# Shaping a minibinder against TrmO

The surface this binder covers on TrmO, a tRNA methyltransferase, is made of strands and loops flanked by a partly helical stretch rich in aromatic and acidic residues. The binder has 63 residues in three helices, with a loop leading into the third.

Target sequence: MELKEIGKINVEGEEMFLQINKEYIRGIQGLGDFSHIDVLWWFDKCDNNESRRVIEVKKPYKKAPERLGIFSTRSPERPNPIALSITEITHIDYDNGRIYITYIDAMNNSSIVDIKPYTPSIERVEKPNVPKWCSHWPVSYEKAGDFDWENEFLF

Starting binder: SKKKLRRQMHSLVEYLVDNADKMSKEEKKEIFKEFVKLYKELSGNGDGIFPFNFFNIMYPYLQ

Folding the sequences together gives this model.
Amino acid sequence: MELKEIGKINVEGEEMFLQINKEYIRGIQGLGDFSHIDVLWWFDKCDNNESRRVIEVKKPYKKAPERLGIFSTRSPERPNPIALSITEITHIDYDNGRIYITYIDAMNNSSIVDIKPYTPSIERVEKPNVPKWCSHWPVSYEKAGDFDWENEFLF
Amino acid sequence: SKKKLRRQMHSLVEYLVDNADKMSKEEKKEIFKEFVKLYKELSGNGDGIFPFNFFNIMYPYLQ
Repeated sequence: MELKEIGKINVEGEEMFLQINKEYIRGIQGLGDFSHIDVLWWFDKCDNNESRRVIEVKKPYKKAPERLGIFSTRSPERPNPIALSITEITHIDYDNGRIYITYIDAMNNSSIVDIKPYTPSIERVEKPNVPKWCSHWPVSYEKAGDFDWENEFLF
Repeated sequence: SKKKLRRQMHSLVEYLVDNADKMSKEEKKEIFKEFVKLYKELSGNGDGIFPFNFFNIMYPYLQ
């Protein structure tokens, strides 16, 4: 199984944007009518044998069990160091294949694996259940910025 | 100014990731404290940013 890099994340300079590789630019047609997108990107600093062998993690959050399987976390140390970010499109330069965005929590020059439009029908579960150890986390992206994440993680 | 704060926040994460093996535990914690300060300033201004990946990225380096 092989992944194709479809573009690169640019977070240097005045504006953040996703630079789409020339052969894939036509694939972003219609994307500008969505306000939000999912960006799957590659965290290359964990693309090594040691990091990619991680399948369990010791208590990453204060209320978590002593051990969690890596797929119950968002840790970049995992078999495939793919990260997921949701971001808002400000505009698209279709001629140059640049998707300008408000913010992304990604490393500069990270490879983009895939982009999907945010669609509420698939992605917004109205009444999800989560384990007690994260049931106090904010219920939406818009509310998450006000939560005390500093004290949630065990550093 | 908020674009500047976001760039500073990203630079701290990049610096930690690139230099962790050369830093003391105390130096790493100072980077994290400065990151949190910038994050709280951006959140307090109603920007609504949520750098969850950065918290998860820094975790293994701060161990």

Structures and outcomes here are computed: each verdict comes from a model's assessment of the interface, with nothing measured. Every design is built on and compared with the template, the best binder so far.

## The start of the third helix

What happens with K to E at position 3 and F to Y at position 52? Binder K3 only grazes the target, while F52 lies against target R74, W137, W149 and F153.

The calculation is indifferent. Tyrosine loses W137 but keeps the other neighbors and a backbone hydrogen bond to target D105, so its hydroxyl seems to add little.

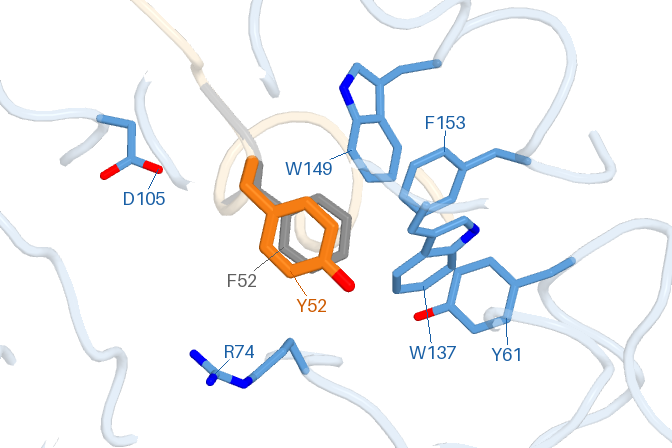
F to Y at position 52 near target R74, W137, W149 and F153, with the old side chain gray, the new one orange and target residues blue. Here and below, any dashes link polar atoms that lie close in one sampled model; the text counts only contacts that most of the models share.

Does F to L at position 52 behave differently, paired with R to K at position 6? Binder R6 touches target Y103 and hydrogen-bonds to the T102 backbone.

The result is again about level. Lysine keeps the arginine's contacts and adds target M16. Leucine gives up the ring's packing but retains the backbone bond to D105, suggesting that the ring is dispensable here.

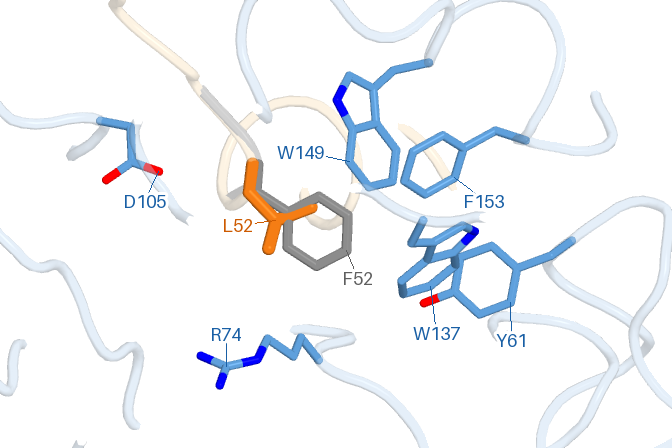
F to L at position 52, beside target R74, D105, W149 and F153.

How about R to L at position 7 with N to F at position 53? Binder R7 is peripheral, whereas N53 hydrogen-bonds to target S85, D105 and the L84 backbone.

This design is disfavored by the calculation. Leucine reaches target E12, and phenylalanine meets W41, P76 and A83, but the asparagine's side-chain bonds vanish. Leaving those polar partners unsatisfied is the likely cost, though neither swap is tested alone.

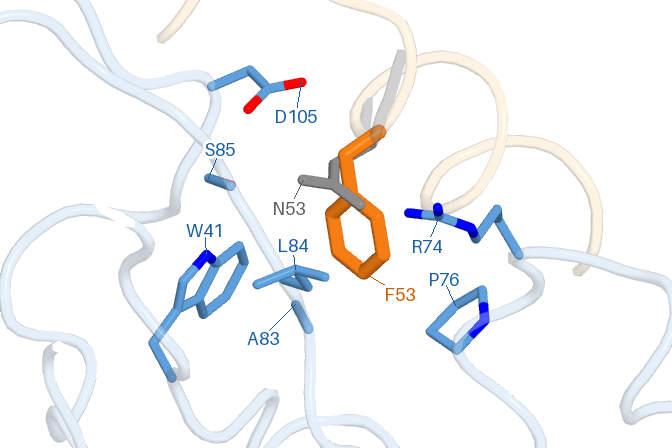
N to F at position 53, among target W41, L84, S85 and D105.

## The far end of the third helix

What follows from P to I at position 51 and Y to W at position 59? Binder P51 skims target Y103 and D105. Y59 rests on target P60, L154 and F155 and bonds to the K58 backbone.

The calculation favors the pair, and both enter the template. Isoleucine settles against Y103, while tryptophan adds target F153 and bonds to the L154 backbone instead of K58. Either larger side chain could help by covering more nonpolar surface.

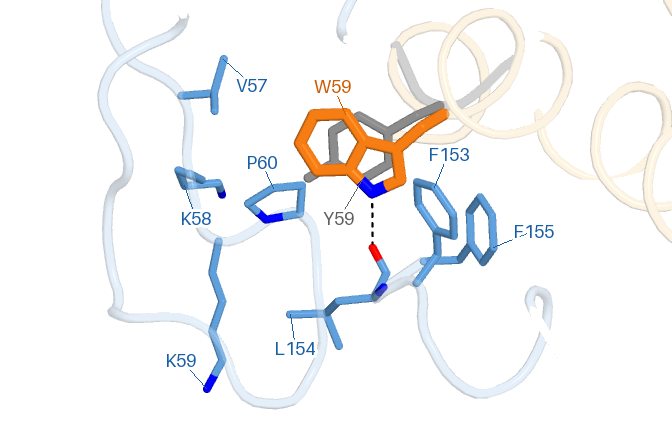
Y to W at position 59, with target K58, P60, F153, L154 and F155.

And P to V at position 60, where the binder's proline touches target E77?

This single swap is favored and carried forward. Valine keeps E77 and adds target P76. The gain may come from that packing, or from restoring the backbone NH that proline lacks within a helix.

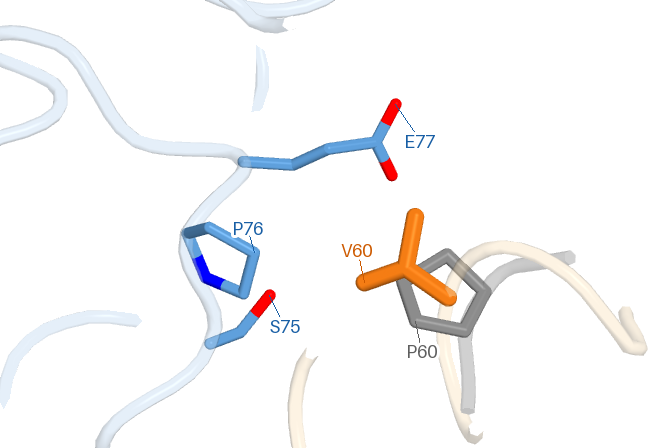
P to V at position 60, next to target P76 and E77.

## The loop and its surrounding helices

What comes of V to A at position 17 with F to V at position 50? Binder V17 contacts target F43, K45 and M107, and F50, in the loop, contacts Y141, A144 and W149.

The calculation strongly disfavors this design. Alanine keeps only M107, the new valine meets target Y103 instead, and the binder shifts, losing its D18 salt bridge to K45. Shrinking two separate hydrophobic contacts at once may unseat it.

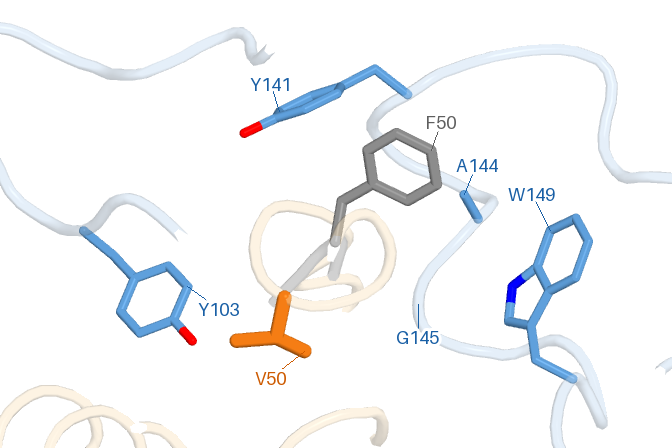
F to V at position 50, with target Y103, Y141, A144 and W149.

How do S to T at position 43 and W to F at position 59 fare? In the template, S43 hydrogen-bonds to target D146, and W59 spans target V57, P60, F153 and F155 while bonding to the L154 backbone.

They are neither favored nor disfavored. Threonine leans on target G145, and phenylalanine loses V57 and the hydrogen bond. The remaining ring packing appears sufficient.

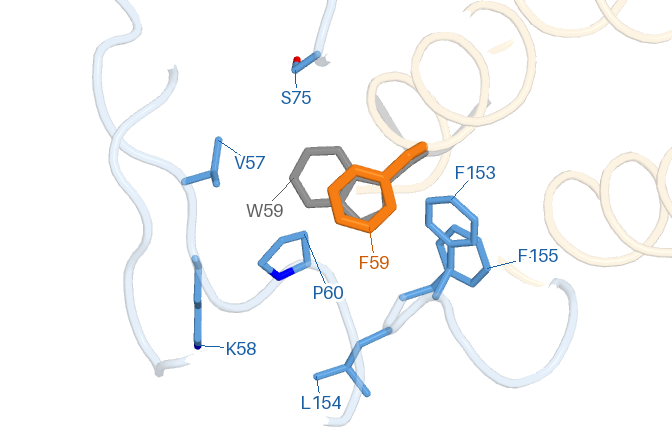
W to F at position 59, against target V57, P60, F153 and F155.

What about E to V at position 14 with F to N at position 50, replacing the ring beside target Y141? Binder E14 touches target M107, bonds to the N108 backbone and sits near the like-charged E12.

The calculation sees little difference. Valine keeps M107, shedding both the bond and the possible repulsion. Asparagine touches Y141 and hydrogen-bonds to its backbone, which may offset the lost packing.

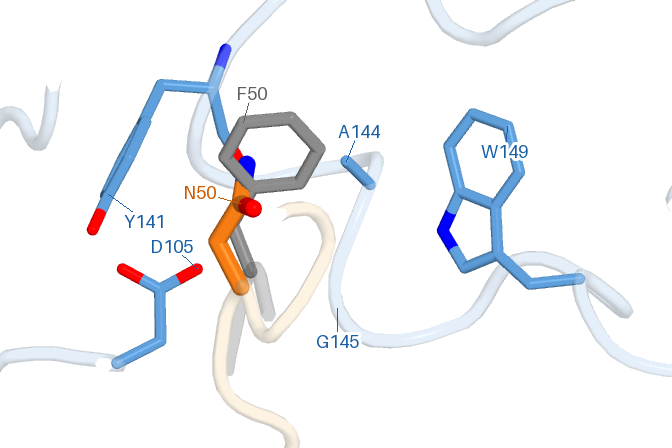
F to N at position 50, near target Y141, A144 and W149.

Does F to N at position 50 read differently alongside Y to F at position 61? Binder Y61 lies on target F43.

Things stay about even, and the template is unchanged. Asparagine repeats its bond to target Y141, and F61 still meets F43, so the tyrosine hydroxyl looks unnecessary.

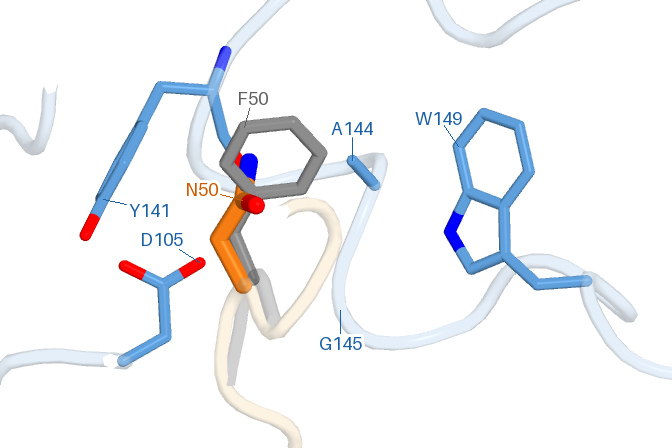
F to N at position 50, with target D105, Y141 and W149.

What if F to N at position 50 comes with I to V at position 49, whose isoleucine touches target Y103?

This combination is favored by the calculation and becomes the template. Valine keeps Y103, and asparagine bonds to target Y141 as before. Since the other N50 designs are level, valine or the pairing may matter, but the contacts do not show why.

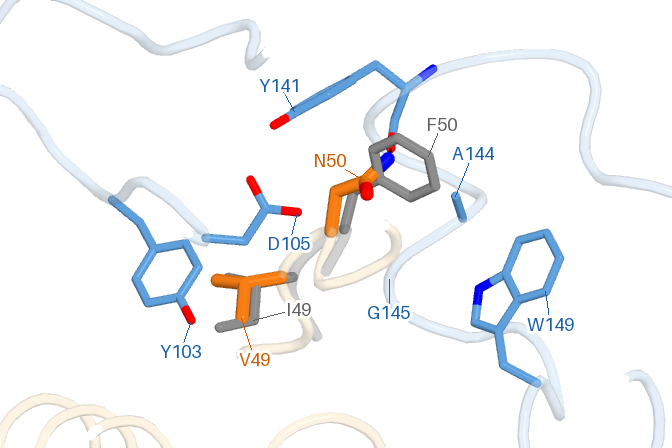
F to N at position 50 and I to V at position 49, beside target Y103 and Y141.

## The second helix and the target's acidic stretch

Where do V to R at position 36 and V to Y at position 60 lead? Binder V36 touches target E150, and V60 sits against P76 and E77.

The design is disfavored. Arginine forms a salt bridge with E150, and tyrosine reaches target C46 and bonds to E77, but binder Y39 loses its packing with target W149. The added bulk may disturb the fit more than the new bonds repay.

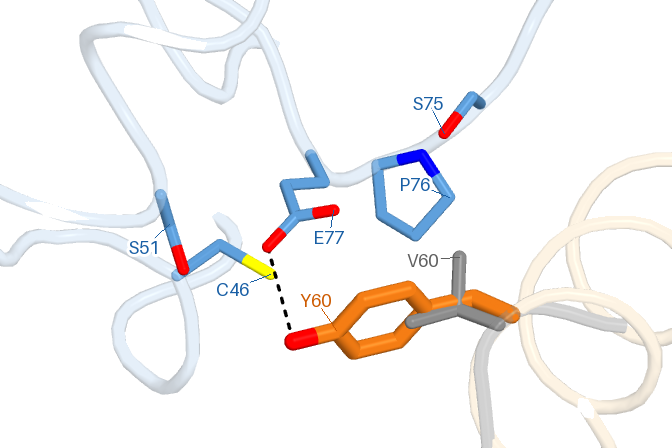
V to Y at position 60, near target C46, P76 and E77.

What does S to Y at position 43 do, given the serine's hydrogen bond to target D146?

It makes no clear difference to the calculation. Tyrosine drops that bond and merely brushes target Y103 and G145. Elsewhere, binder K25 gains target F155 while binder D18 loses its salt bridge, changes that may balance.

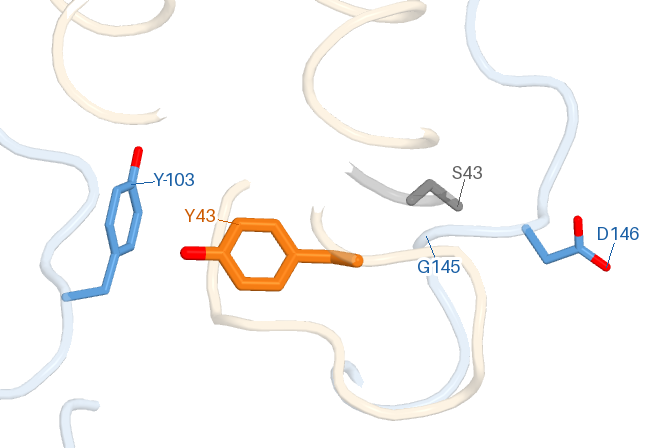
S to Y at position 43, with target Y103, G145 and D146.

Is the answer the same for S to Y at position 43 plus L to I at position 62? Binder L62 rests on target F155.

Yes, this design roughly ties with the template. Isoleucine also meets F155, suggesting that either branched hydrophobic side chain serves.

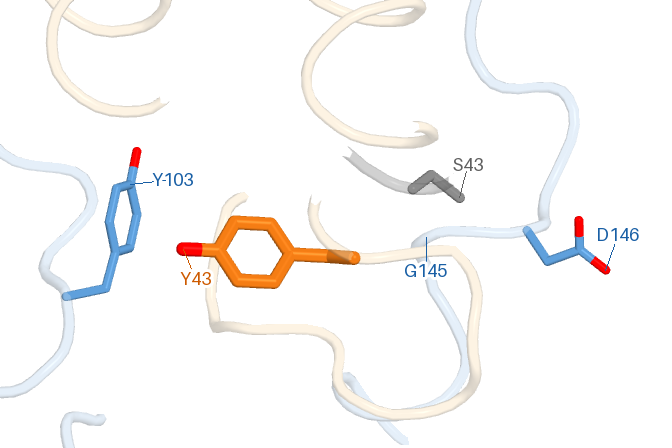
S to Y at position 43 in the paired design, near target G145 and D146.

How does the calculation treat V to H at position 36 with Y to N at position 39? Binder V36 touches target E150. Y39 lies against target G145 and W149 and hydrogen-bonds to the backbone at A144, G145 and F147.

It disfavors them. Histidine bonds to E150, but asparagine makes no lasting target contact, probably because it is too short. Both designs that replace V36 are disfavored, so that swap may share the blame.

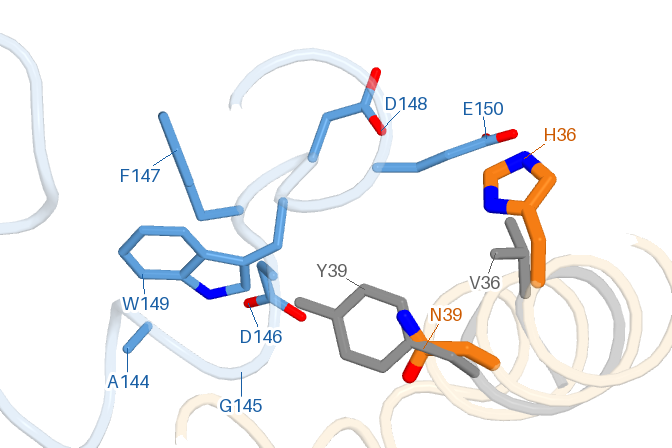
Y to N at position 39 and V to H at position 36, with target G145, F147, W149 and E150.

## Around target D105 and out to the edge

What results from N to D at position 50 and W to Y at position 59? Binder N50 bonds to the target's Y141 backbone, while W59 bonds to that of L154 and touches V57, P60, F153 and F155.

The pair is disfavored. Tyrosine keeps all those contacts except V57. Aspartate trades the Y141 bond for one to the target's I86 backbone and brings a negative charge close to target D105. Repulsion is a plausible cause, though the smaller ring may contribute.

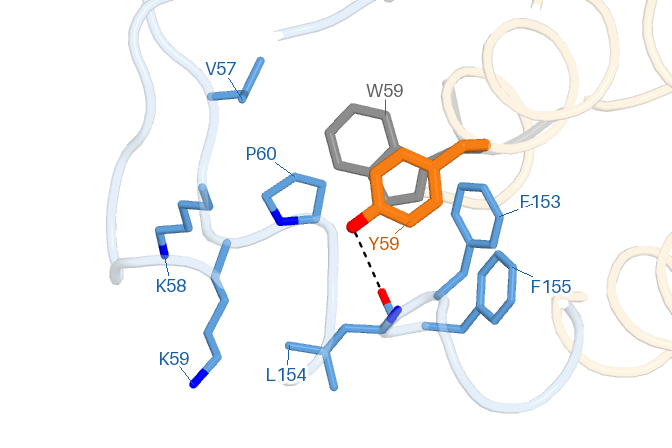
W to Y at position 59, among target V57, P60, F153, L154 and F155.

What of N to P at position 53 alone? The binder's asparagine touches target W41, bonds to L84, S85 and D105 through its side chain, and also reaches D105 through its backbone.

By a wide margin, the calculation disfavors it. Proline still touches D105, but all those hydrogen bonds disappear. Having neither a side-chain amide nor a backbone NH, it apparently cannot satisfy this polar site.

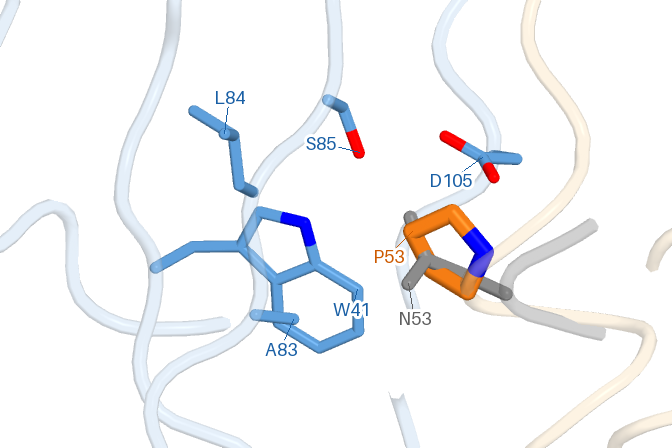
N to P at position 53, with target W41, L84, S85 and D105.

Does N to M at position 56 matter, where the binder's asparagine contacts target R74 and F153?

The calculation has no real preference. Methionine keeps both and adds target Y61 and S75. The contacts leave it unclear why the extra reach brings no gain.

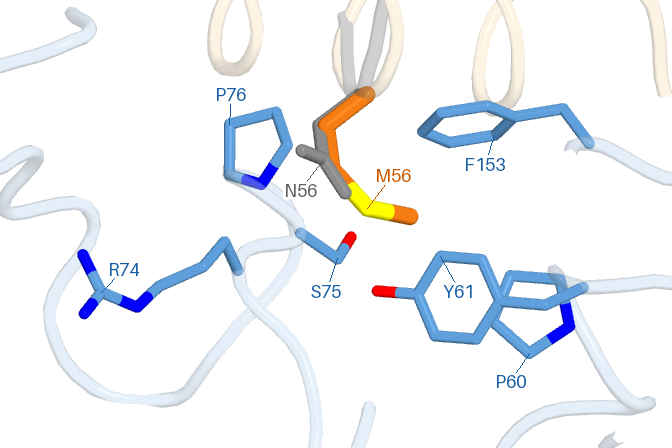
N to M at position 56, beside target Y61, R74, S75 and F153.

And K to I at position 29, a second-helix lysine with no consistent target partner?

The outcome is essentially unchanged. Isoleucine finds no partner either, presumably because this position lies off the main interface.

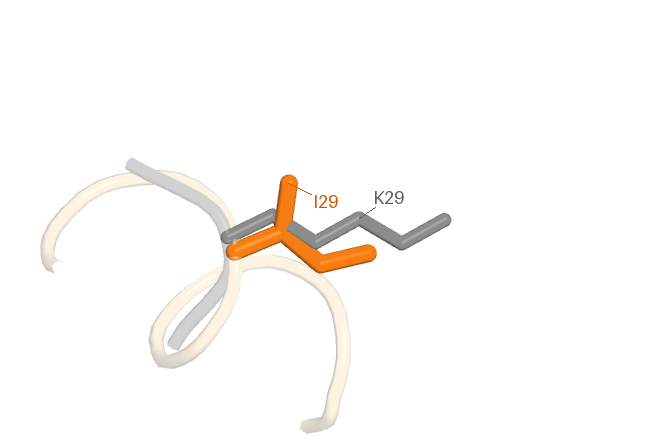
K to I at position 29, with no target residue near enough to draw.

## What the target asks of a binder

The best design carries I to V at position 49, F to N at position 50, P to I at position 51, Y to W at position 59 and P to V at position 60. The calculation strongly favors it over the start and predicts its interface with confidence.

Final binder: SKKKLRRQMHSLVEYLVDNADKMSKEEKKEIFKEFVKLYKELSGNGDGVNIFNFFNIMWVYLQ

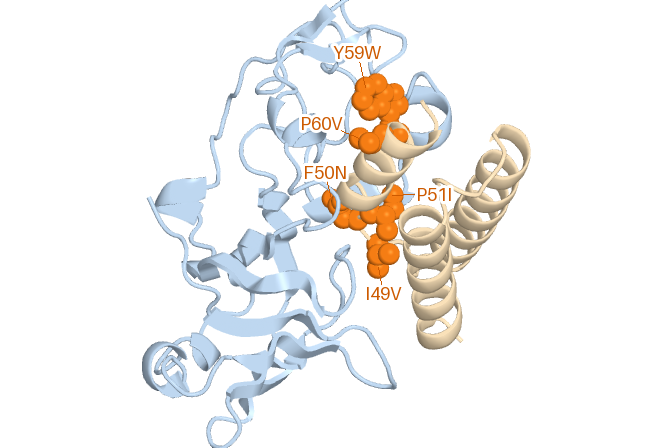
The final complex, with the target pale blue, the binder pale orange and side chains that differ from the start as orange spheres.

The predictions favor a polar center surrounded by hydrophobic packing. Binder N53 supplies that center, bonding to target L84, S85 and D105. In the loop, they favor aliphatic V49 and I51 against target Y103, flanking a neutral N50 that bonds to Y141. The third helix does well with valine at 60 against target P76 and E77, and with tryptophan or phenylalanine at 59 against target P60, F153 and F155.

On the evidence of paired swaps, the predictions also favor keeping binder V17 on target F43 and M107, a compact V36 beside target E150, and Y39 reaching the target backbone around G145. Binder positions 29, 43, 52, 56, 61 and 62 tolerate the swaps tried.

They argue against removing the hydrogen bonds at 53, and more tentatively against shortening 39, placing an acid near target D105, shrinking 17 and 50 together, or enlarging 36 and 60 together. Extra contacts alone do not reliably improve the predicted interface.